# Tuning a minibinder against ribosomal protein uL13

A methionine on a helix of uL13 offers a flexible, nonpolar side chain to a binder, in a site also rich in lysine and arginine. This target is a protein of the large ribosomal subunit, here from the bacterial candidate phyla. All structures and binding outcomes below are computed predictions, and none comes from an assay.

Target sequence: MKLIQKTTHPHLADTKKEEKWYLIDAEGKVLGQIATRLATVLRGKHKPNWHPSVNSGDHVVVINAEKVVLTGAKELKKEYIHHTGFPGAVRRKTPEKMRAEHPERMIEMAVSGMVPHNRLRKFVLAKLHVYAGEAHPHGSQTLSPLSLK

Starting minibinder, 93 residues: GRSIYDIAFDLYLDFMDTLDETGDPEKVVEEFAEKARREAGGDPEAYLELLYLNIEMLFELAVIKEEYGDYEMARLLEESIELLIEVVEEAEQ

Here is the predicted structure of the unmutated complex.
């Protein structure tokens, strides 16, 4: 069976010239909703000429990652409360501590779980730029607002 | 050196790659536990923290996968969580 890779691909240089930059403020946003939206944009699925074999995604700058909402799997976790090991996770406040100390990693982990695990993943994730507070180094870029919808 | 969150991120990526490739939660959890124990360097609190960090991210991802219709991966993630909790229980004894 032939692979679809023989179809038209944008040249790498052309994709870099066409790469857009978006900004999203994570404050008050639910982690899973952000991760899903980021994965779509980073993969380029928002574009009409998207192809799964081509790295055509855009850059996203995420600010205020330290203020992201952790929904947790509250209803799902109730199924595990009888295990002695699960109360240890609650006692440690692991997700809250991770958000306070390394919010960039929290978002990066969620996004990486939504991106296909193939040869392009590292290049897709390289377009994700996460910052704990409002400050970021991309002032020279024209940043378009990115909505969750 | 690498923080525990950096180590947890690398272990989580390996976990997800292996789970996606094999569809075998028992194998993935066994390999994760070996790697986490090695990264903890004999420190039982570091080992438990790595386990808890991975469990919490898998909970979040399982909910997301269910919401967006990836029921098979959601099931694999839940199976993995149950196995990881058993590993935590053994480690705390």
């Amino acid at each position: 069976m032939k692979l679809i890779q023989k179809t038209t691909h944008p040249h790498l240089a052309d994709t870099k010239k066409e790469e857009k930059w978006y900004l999203i403020d994570a404050e008050g946003k639910v982690l899973g909703q952000i991760a899903t939206r980021l994965a779509t944009v980073l993969r380029g699925k928002h574009k009409p000429n998207w192809h799964p074999s081509v790295n055509s995604g855009d850059h996203v700058v995420v600010i205020n990652a330290e203020k992201v909402v952790l929904t947790g799997a509250k209803e799902l976790k109730k199924e595990y409360i009888h295990h002695t090991g699960f109360p240890g996770a609650v006692r440690r406040k692991t997700p809250e501590k991770m958000r306070a100390e390394h919010p960039e990693r929290m978002i990066e982990m969620a996004v990486s779980g939504m991106v296909p695990h193939n040869r392009l993943r590292k290049f897709v994730l390289a377009k994700l730029h996460v910052y704990a507070g409002e400050a970021h180094p991309h002032g020279s870029q024209t940043l378009s607002p990115l909505s969750l919808k | 050196g690498r923080s525990i969150y950096d180590i947890a991120f690398d272990l989580y990526l390996d976990f997800m790659d292996t789970l996606d490739e094999t569809g075998d939660p028992e194998k993935v959890v066994e390999e994760f536990a070996e790697k986490a124990r090695r990264e903890a360097g004999g420190d039982p609190e570091a080992y438990l923290e790595l386990l808890y960090l991975n469990i919490e991210m898998l909970f979040e991802l399982a909910v997301i996968k269910e919401e967006y219709g990836d029921y098979e991966m959601a099931r694999l993630l839940e199976e993995s969580i149950e196995l990881l909790i058993e590993v935590v229980e053994e480690a705390e004894q």

The binder's first helix meets that methionine, Met109, along with target Arg105 and His117. Its third helix runs from target Arg92 to Gly32 and Met114, and its fourth lies against target Tyr80. Each mutant is built on, and compared with, the best design so far, called the template. At first this is the starting design.

## Y12W, M16V and A62L

Judged against the template, the Y12W/M16V/A62L mutant's predicted hold on the target is looser. In the template, binder Tyr12 rests against target Met109 and hydrogen-bonds to its backbone, while binder Met16 and Ala62 only graze target His117 and Leu76, respectively. The mutant cannot be placed reliably on the target, so there are no new contacts to read, and the loss cannot be assigned to any one mutation.

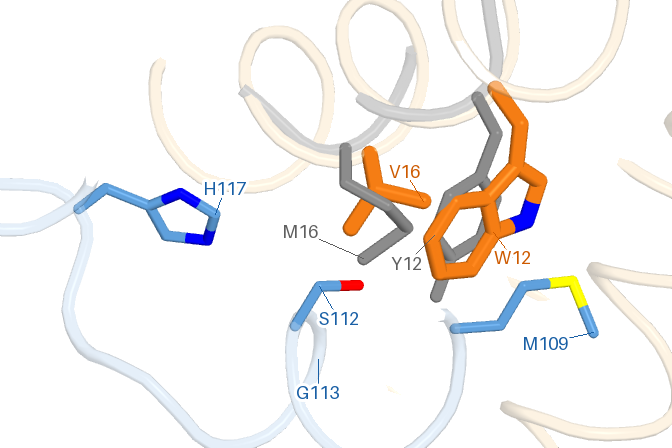
Y12W and M16V beside target Met109, Ser112 and His117, with old side chains gray, new ones orange and target residues blue. In every panel, a dashed line is a polar contact in that particular model; a bond that most other predictions lack is treated as absent in the text.

## F9E

Predicted affinity following F9E falls sharply from that of the template. Binder Phe9, in the first helix, lies against target Arg105, Glu108 and Met109. No dependable structure emerges for the mutant, but glutamate plausibly fails twice over: it removes a broad nonpolar surface and brings a negative charge close to target Glu108.

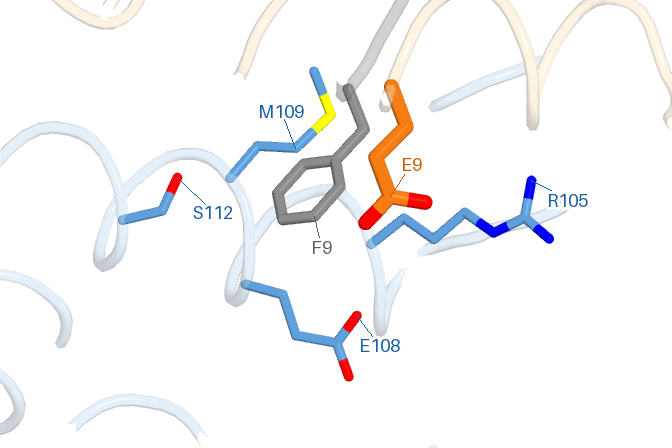
F9E with target Arg105, Glu108, Met109 and Ser112.

## E56Q and E89F

Relative to the template, E56Q with E89F is predicted to be very detrimental to binding. Binder Glu56, in the third helix, forms a salt bridge with target Lys77 and touches Pro95. Binder Glu89, in the fourth, hydrogen-bonds to target His83. Glutamine lacks the charge for the first interaction and phenylalanine the polar atoms for the second. Either could matter, though the mutant's placement is too uncertain to tell.

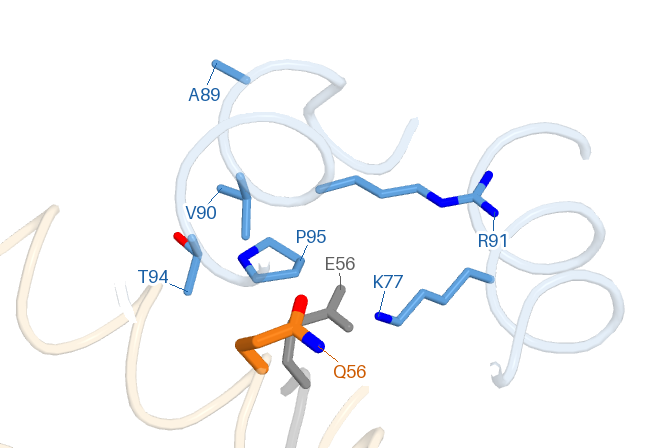
E56Q among target Lys77, Thr94 and Pro95.

## L61V, E78D and E92D

The L61V/E78D/E92D mutant's modelled hold is far looser than the template's. Binder Leu61 sits against target Gly113, binder Glu78 against target Leu76, and binder Glu92 just reaches target Gly88. Each mutation keeps the chemistry but shortens the side chain. Lost reach is therefore a reasonable guess, with no trustworthy mutant structure to confirm it.

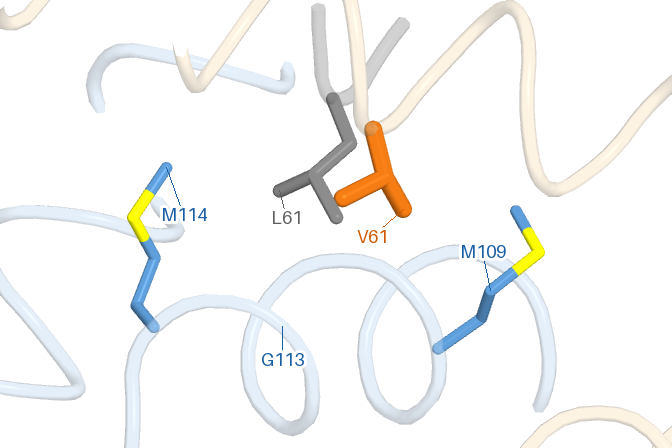
L61V near target Met109, Gly113 and Met114.

## Y5E and Y12Q

With the template as reference, computed affinity decreases after Y5E and Y12Q. Binder Tyr5 covers target Met98, Glu101 and His102 and hydrogen-bonds to Glu101, while binder Tyr12 engages target Met109. Both replacements can still form hydrogen bonds, but neither supplies an aromatic face, which may be what the first helix misses. How this mutant sits remains unresolved.

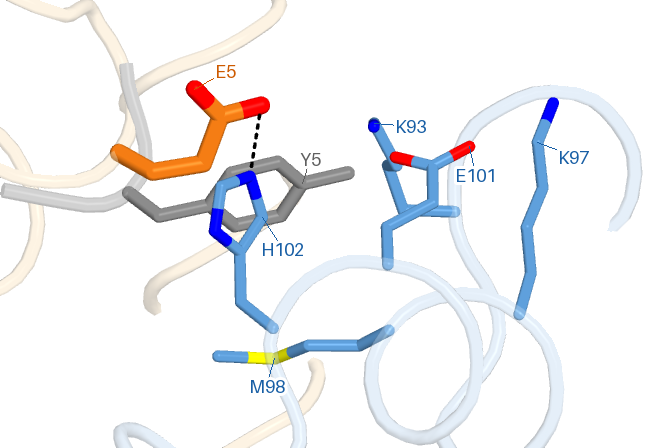
Y5E beside target Met98, Glu101 and His102.

## L48V, L53F and F59M

Together, L48V, L53F and F59M are expected to harm binding relative to the template. All lie in the binder's third helix. Val48 gives up a marginal contact with target Arg92, Phe53 keeps target Met98 but loses Thr94, and Met59 keeps target Leu76, Lys77 and Tyr80 but loses Phe86. The salt bridge from binder Glu45 to target Arg92 also disappears. These scattered losses may add up, and no single mutation can be blamed.

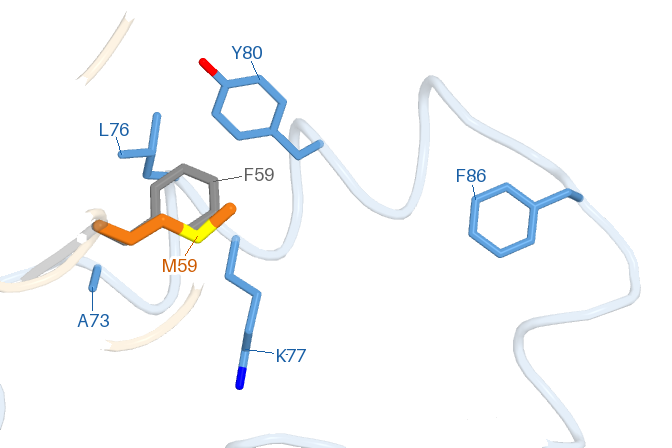
F59M with target Leu76, Lys77, Tyr80 and Phe86.

## I64S

Set against the template, the I64S mutant has a much weaker predicted grip. Binder Ile64, late in the third helix, nestles against target Gly32 and Met114. Glycine has no side chain, so it leaves room that a partner can fill. Small, polar serine probably leaves that room empty, although the mutant yields no reliable complex to inspect.

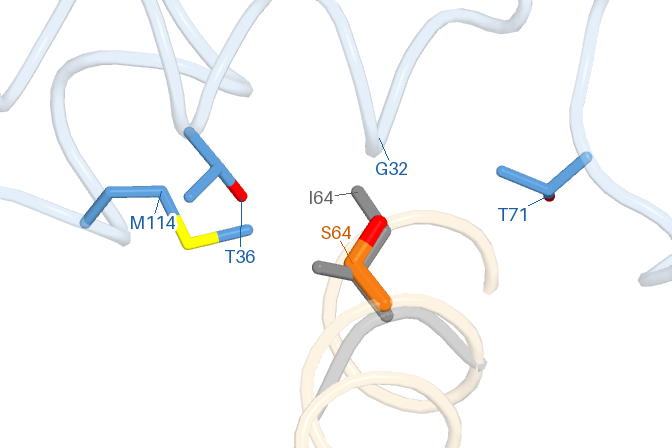
I64S near target Gly32, Thr36 and Met114.

## Y5T and Y68H

Predicted affinity drops below the template's following Y5T and Y68H. Binder Thr5 touches and hydrogen-bonds to target His102 but no longer reaches Met98 or Glu101. Binder His68 keeps the tyrosine's contact with target Thr36 and adds a hydrogen bond to it. Elsewhere, binder Glu49 loses its salt bridge to target Arg92. The new hydrogen bonds apparently do not repay what is lost.

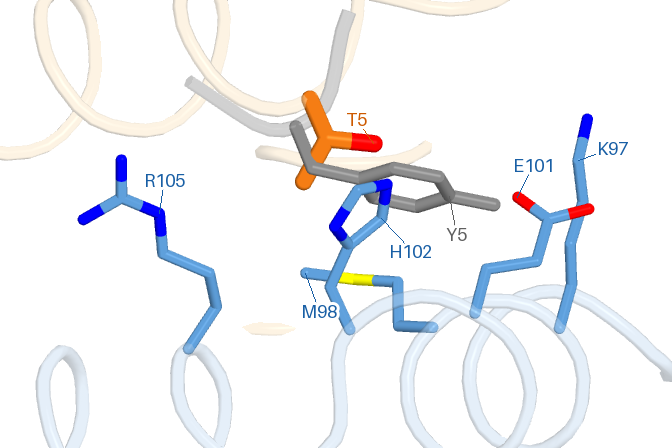
Y5T beside target Met98, Glu101 and His102.

## E45K and E60L

E45K with E60L is predicted to be detrimental compared with the template. Binder Glu45 pairs with target Arg92, and lysine would turn that attraction into repulsion. Binder Glu60 hydrogen-bonds to target Thr71, which a leucine side chain cannot do. Both explanations are inferences, since the mutant has no well-defined position on the target.

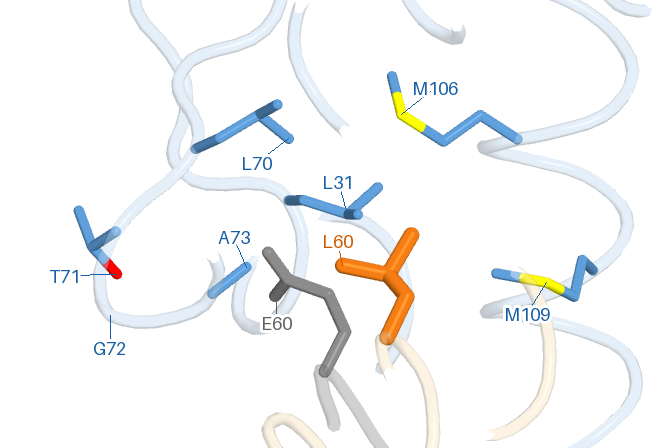
E60L among target Leu31, Thr71, Ala73 and Met109.

## K35R and I64M

Judged against the template, the K35R/I64M mutant's modelled hold is firmer. Binder Met64 retains the isoleucine's contacts with target Gly32 and Met114 and also reaches Ala110. Binder position 35, in the second helix, has no lasting target contact as either lysine or arginine.

The binder also shifts. Its Tyr12 gains a hydrogen bond to target Ser112 and its Glu49 pairs with target Lys97, while both salt bridges to target Arg92 are lost. Methionine's longer, unbranched chain is a plausible cause of the gain, though the two mutations are not tested apart. Both are carried into the new template.

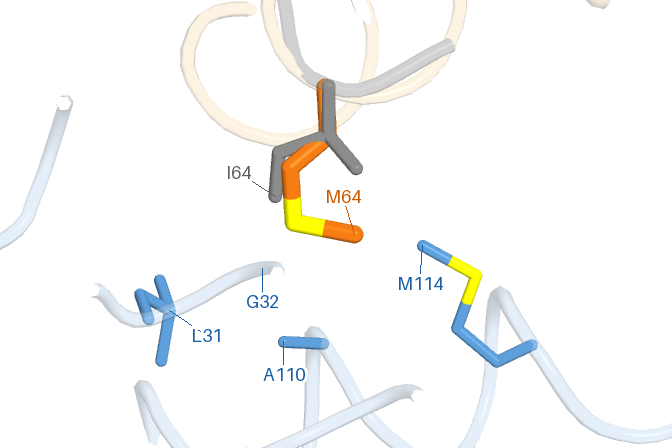
I64M with target Leu31, Gly32, Ala110 and Met114, the old binder superimposed on the new pose.

## M57F, M64A and E78K

Computed affinity following M57F, M64A and E78K decreases from that of the new template. Binder Phe57 touches target Met98 and Met109, as methionine does. Binder Ala64 keeps only target Gly32, losing Ala110 and Met114. Binder Lys78 meets target Leu76 and makes a backbone hydrogen bond with Tyr80, where glutamate lies against Tyr80 and Thr84. The binder moves, giving up its links to target Ser112 and Lys97. Lost bulk at position 64 would agree with I64S, but the other mutations may contribute.

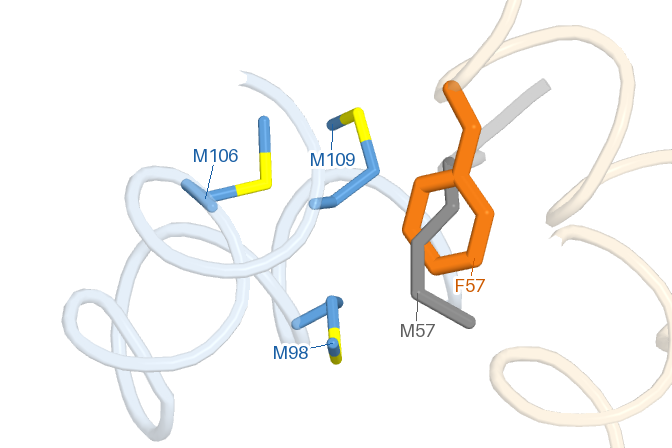
M57F beside target Met98, Met106 and Met109.

## F59M and K65H

Relative to the template, F59M with K65H is expected to impair binding. Binder Met59 keeps target Lys77 and Tyr80 and trades Ile81 for Leu76 and Phe86. Binder His65 preserves the hydrogen bond to the backbone of target Gly113 and adds contact with Met114. These local changes do not explain the decline. The binder does shift, however, and its Tyr12 loses the hydrogen bond to target Ser112, which may play a part.

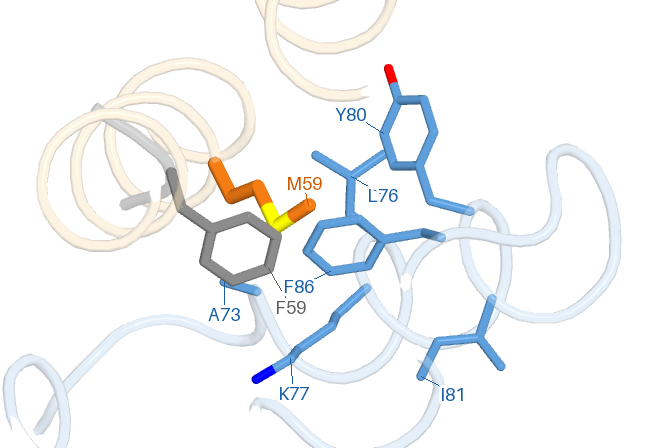
F59M among target Leu76, Lys77, Tyr80, Ile81 and Phe86.

## D6Q

The D6Q mutant's predicted hold is far looser than the template's. Binder Asp6, in the first helix, forms a salt bridge with target Arg105. Glutamine is polar but uncharged, and with it the binder finds no convincing placement. This single mutation suggests that the charge pair helps anchor the helix.

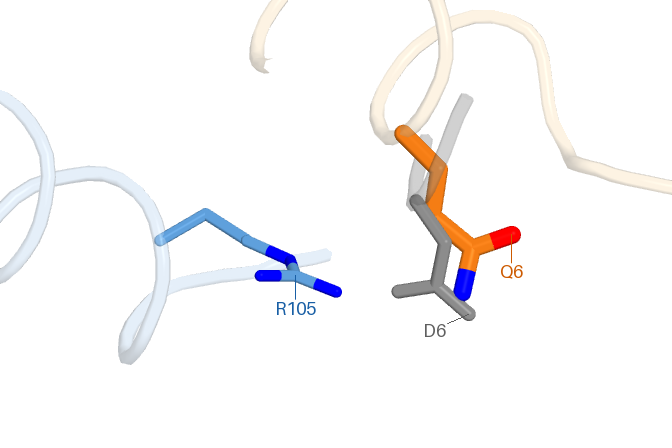
D6Q opposite target Arg105.

## Y12W

With the template as reference, predicted affinity increases greatly following Y12W. Binder Trp12 makes the same contacts as tyrosine, lying on target Met109 and hydrogen-bonding to its backbone and to Ser112. The larger ring may fit this surface better, though the unchanged partners cannot establish that. As the binder resettles, its Tyr5 gains a hydrogen bond to target Glu101 and contact with Arg105, and its Glu45 again pairs with target Arg92. Some contacts along target Lys93 to Lys97 are lost.

Y12W joins the template. It fares worse in the earlier mutant with M16V and A62L, so companion mutations or a different template can mask a useful change.

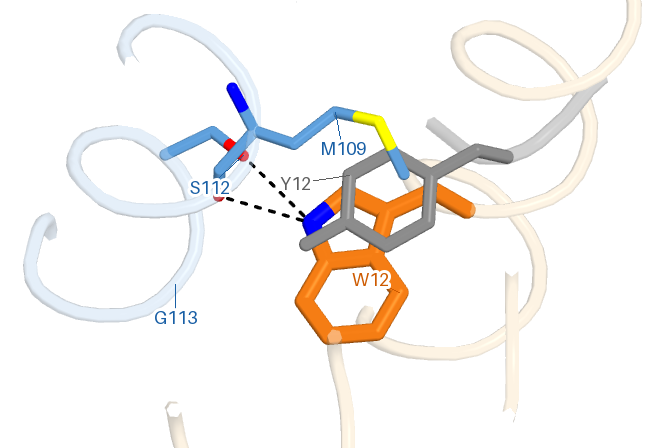
Y12W with target Met109, Ser112 and Gly113.

## M57V and E89L

M57V with E89L is predicted to be strongly detrimental relative to the updated template. Binder Val57 keeps target Met109 but loses Ala110, while binder Leu89 meets target Pro87 in place of a faint contact with Thr84. Despite some gains elsewhere, binder Tyr5 leaves target Met98 and binder Glu45 loses its salt bridge. Valine is short and branches near the backbone, which tends to suit helices poorly, but its effect cannot be separated from that of E89L.

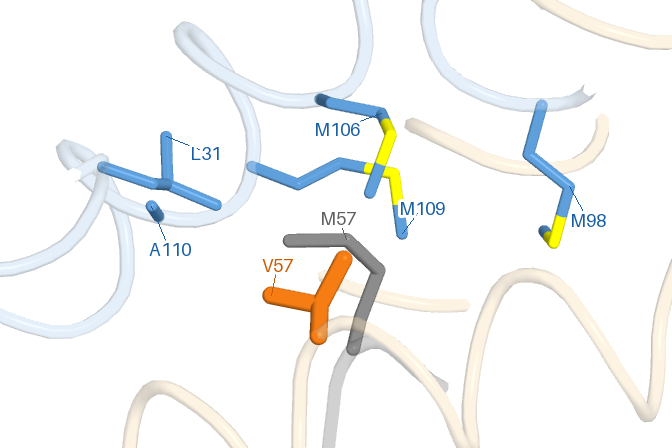
M57V near target Met98, Met106, Met109 and Ala110.

## L53M, N54Q and F59M

Judged against the template, the L53M/N54Q/F59M mutant's computed hold is firmer. Binder Met53 keeps the leucine's contacts with target Thr94 and Met98, and binder position 54 has no stable contact before or after. Binder Met59 adds target Phe86 to Leu76, Lys77 and Tyr80. Nearby, binder Met57 gains target Met98 and Met106, although binder Glu78 loses a hydrogen bond to target Tyr80.

Flexible side chains may let the third helix settle more closely. F59M also appears in two losing mutants, so the credit belongs to the combination, and all three mutations are kept.

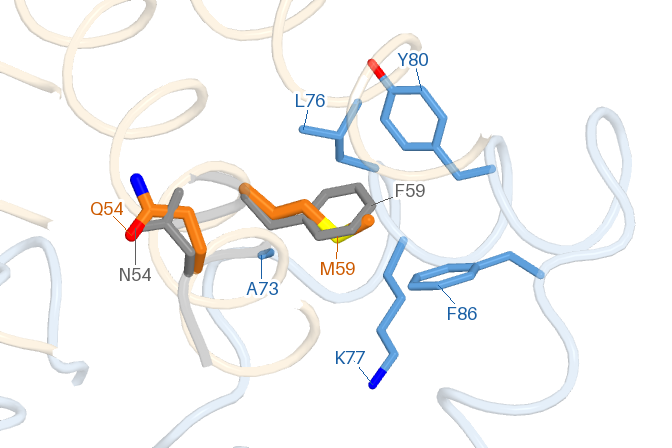
F59M and N54Q with target Leu76, Lys77, Tyr80 and Phe86.

## The resulting design

The best design carries Y12W, K35R, L53M, N54Q, F59M and I64M. It is predicted to bind far better than the starting design, and its interface is modelled with confidence.

Final sequence: GRSIYDIAFDLWLDFMDTLDETGDPEKVVEEFAERARREAGGDPEAYLELLYMQIEMLMELAVMKEEYGDYEMARLLEESIELLIEVVEEAEQ

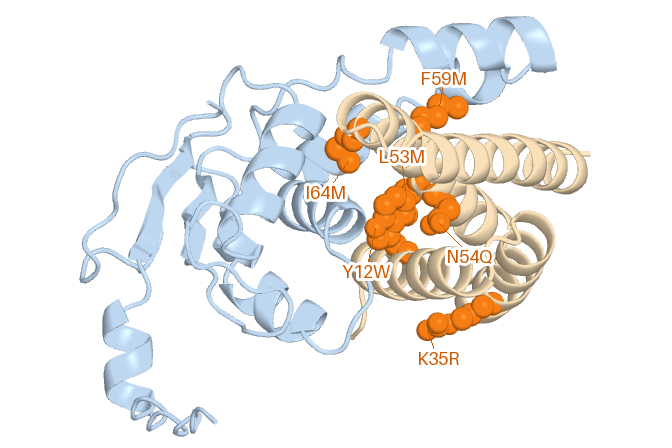
The whole final complex, with the target pale blue, the binder pale orange and side chains that differ from the start as orange spheres.

## What uL13 asks of a binder

On the binder's first helix, the predictions favor aromatic side chains supported by an acid: Tyr5 over target Met98 and His102, Phe9 and Trp12 around target Met109, and Asp6 paired with target Arg105. Single mutations support the choices at positions 6, 9 and 12.

On the third helix, they favor long nonpolar side chains. Binder Met64 spans target Gly32, Ala110 and Met114, binder Leu61 covers target Gly113, and binder Met57 lies on the target's cluster of methionines. Methionines at binder positions 53 and 59 are favored as a set with Gln54. Binder Glu45 and Glu56 complement target Arg92 and Lys77, though the evidence for them comes from combined mutations.

The predictions argue most directly against an acid at binder position 9, loss of the charge at 6 and a small polar residue at 64. More tentatively, they discourage removing the ring at 5, shortening 57 or 61 to valine, and neutralizing or reversing the acids that face the target's basic residues.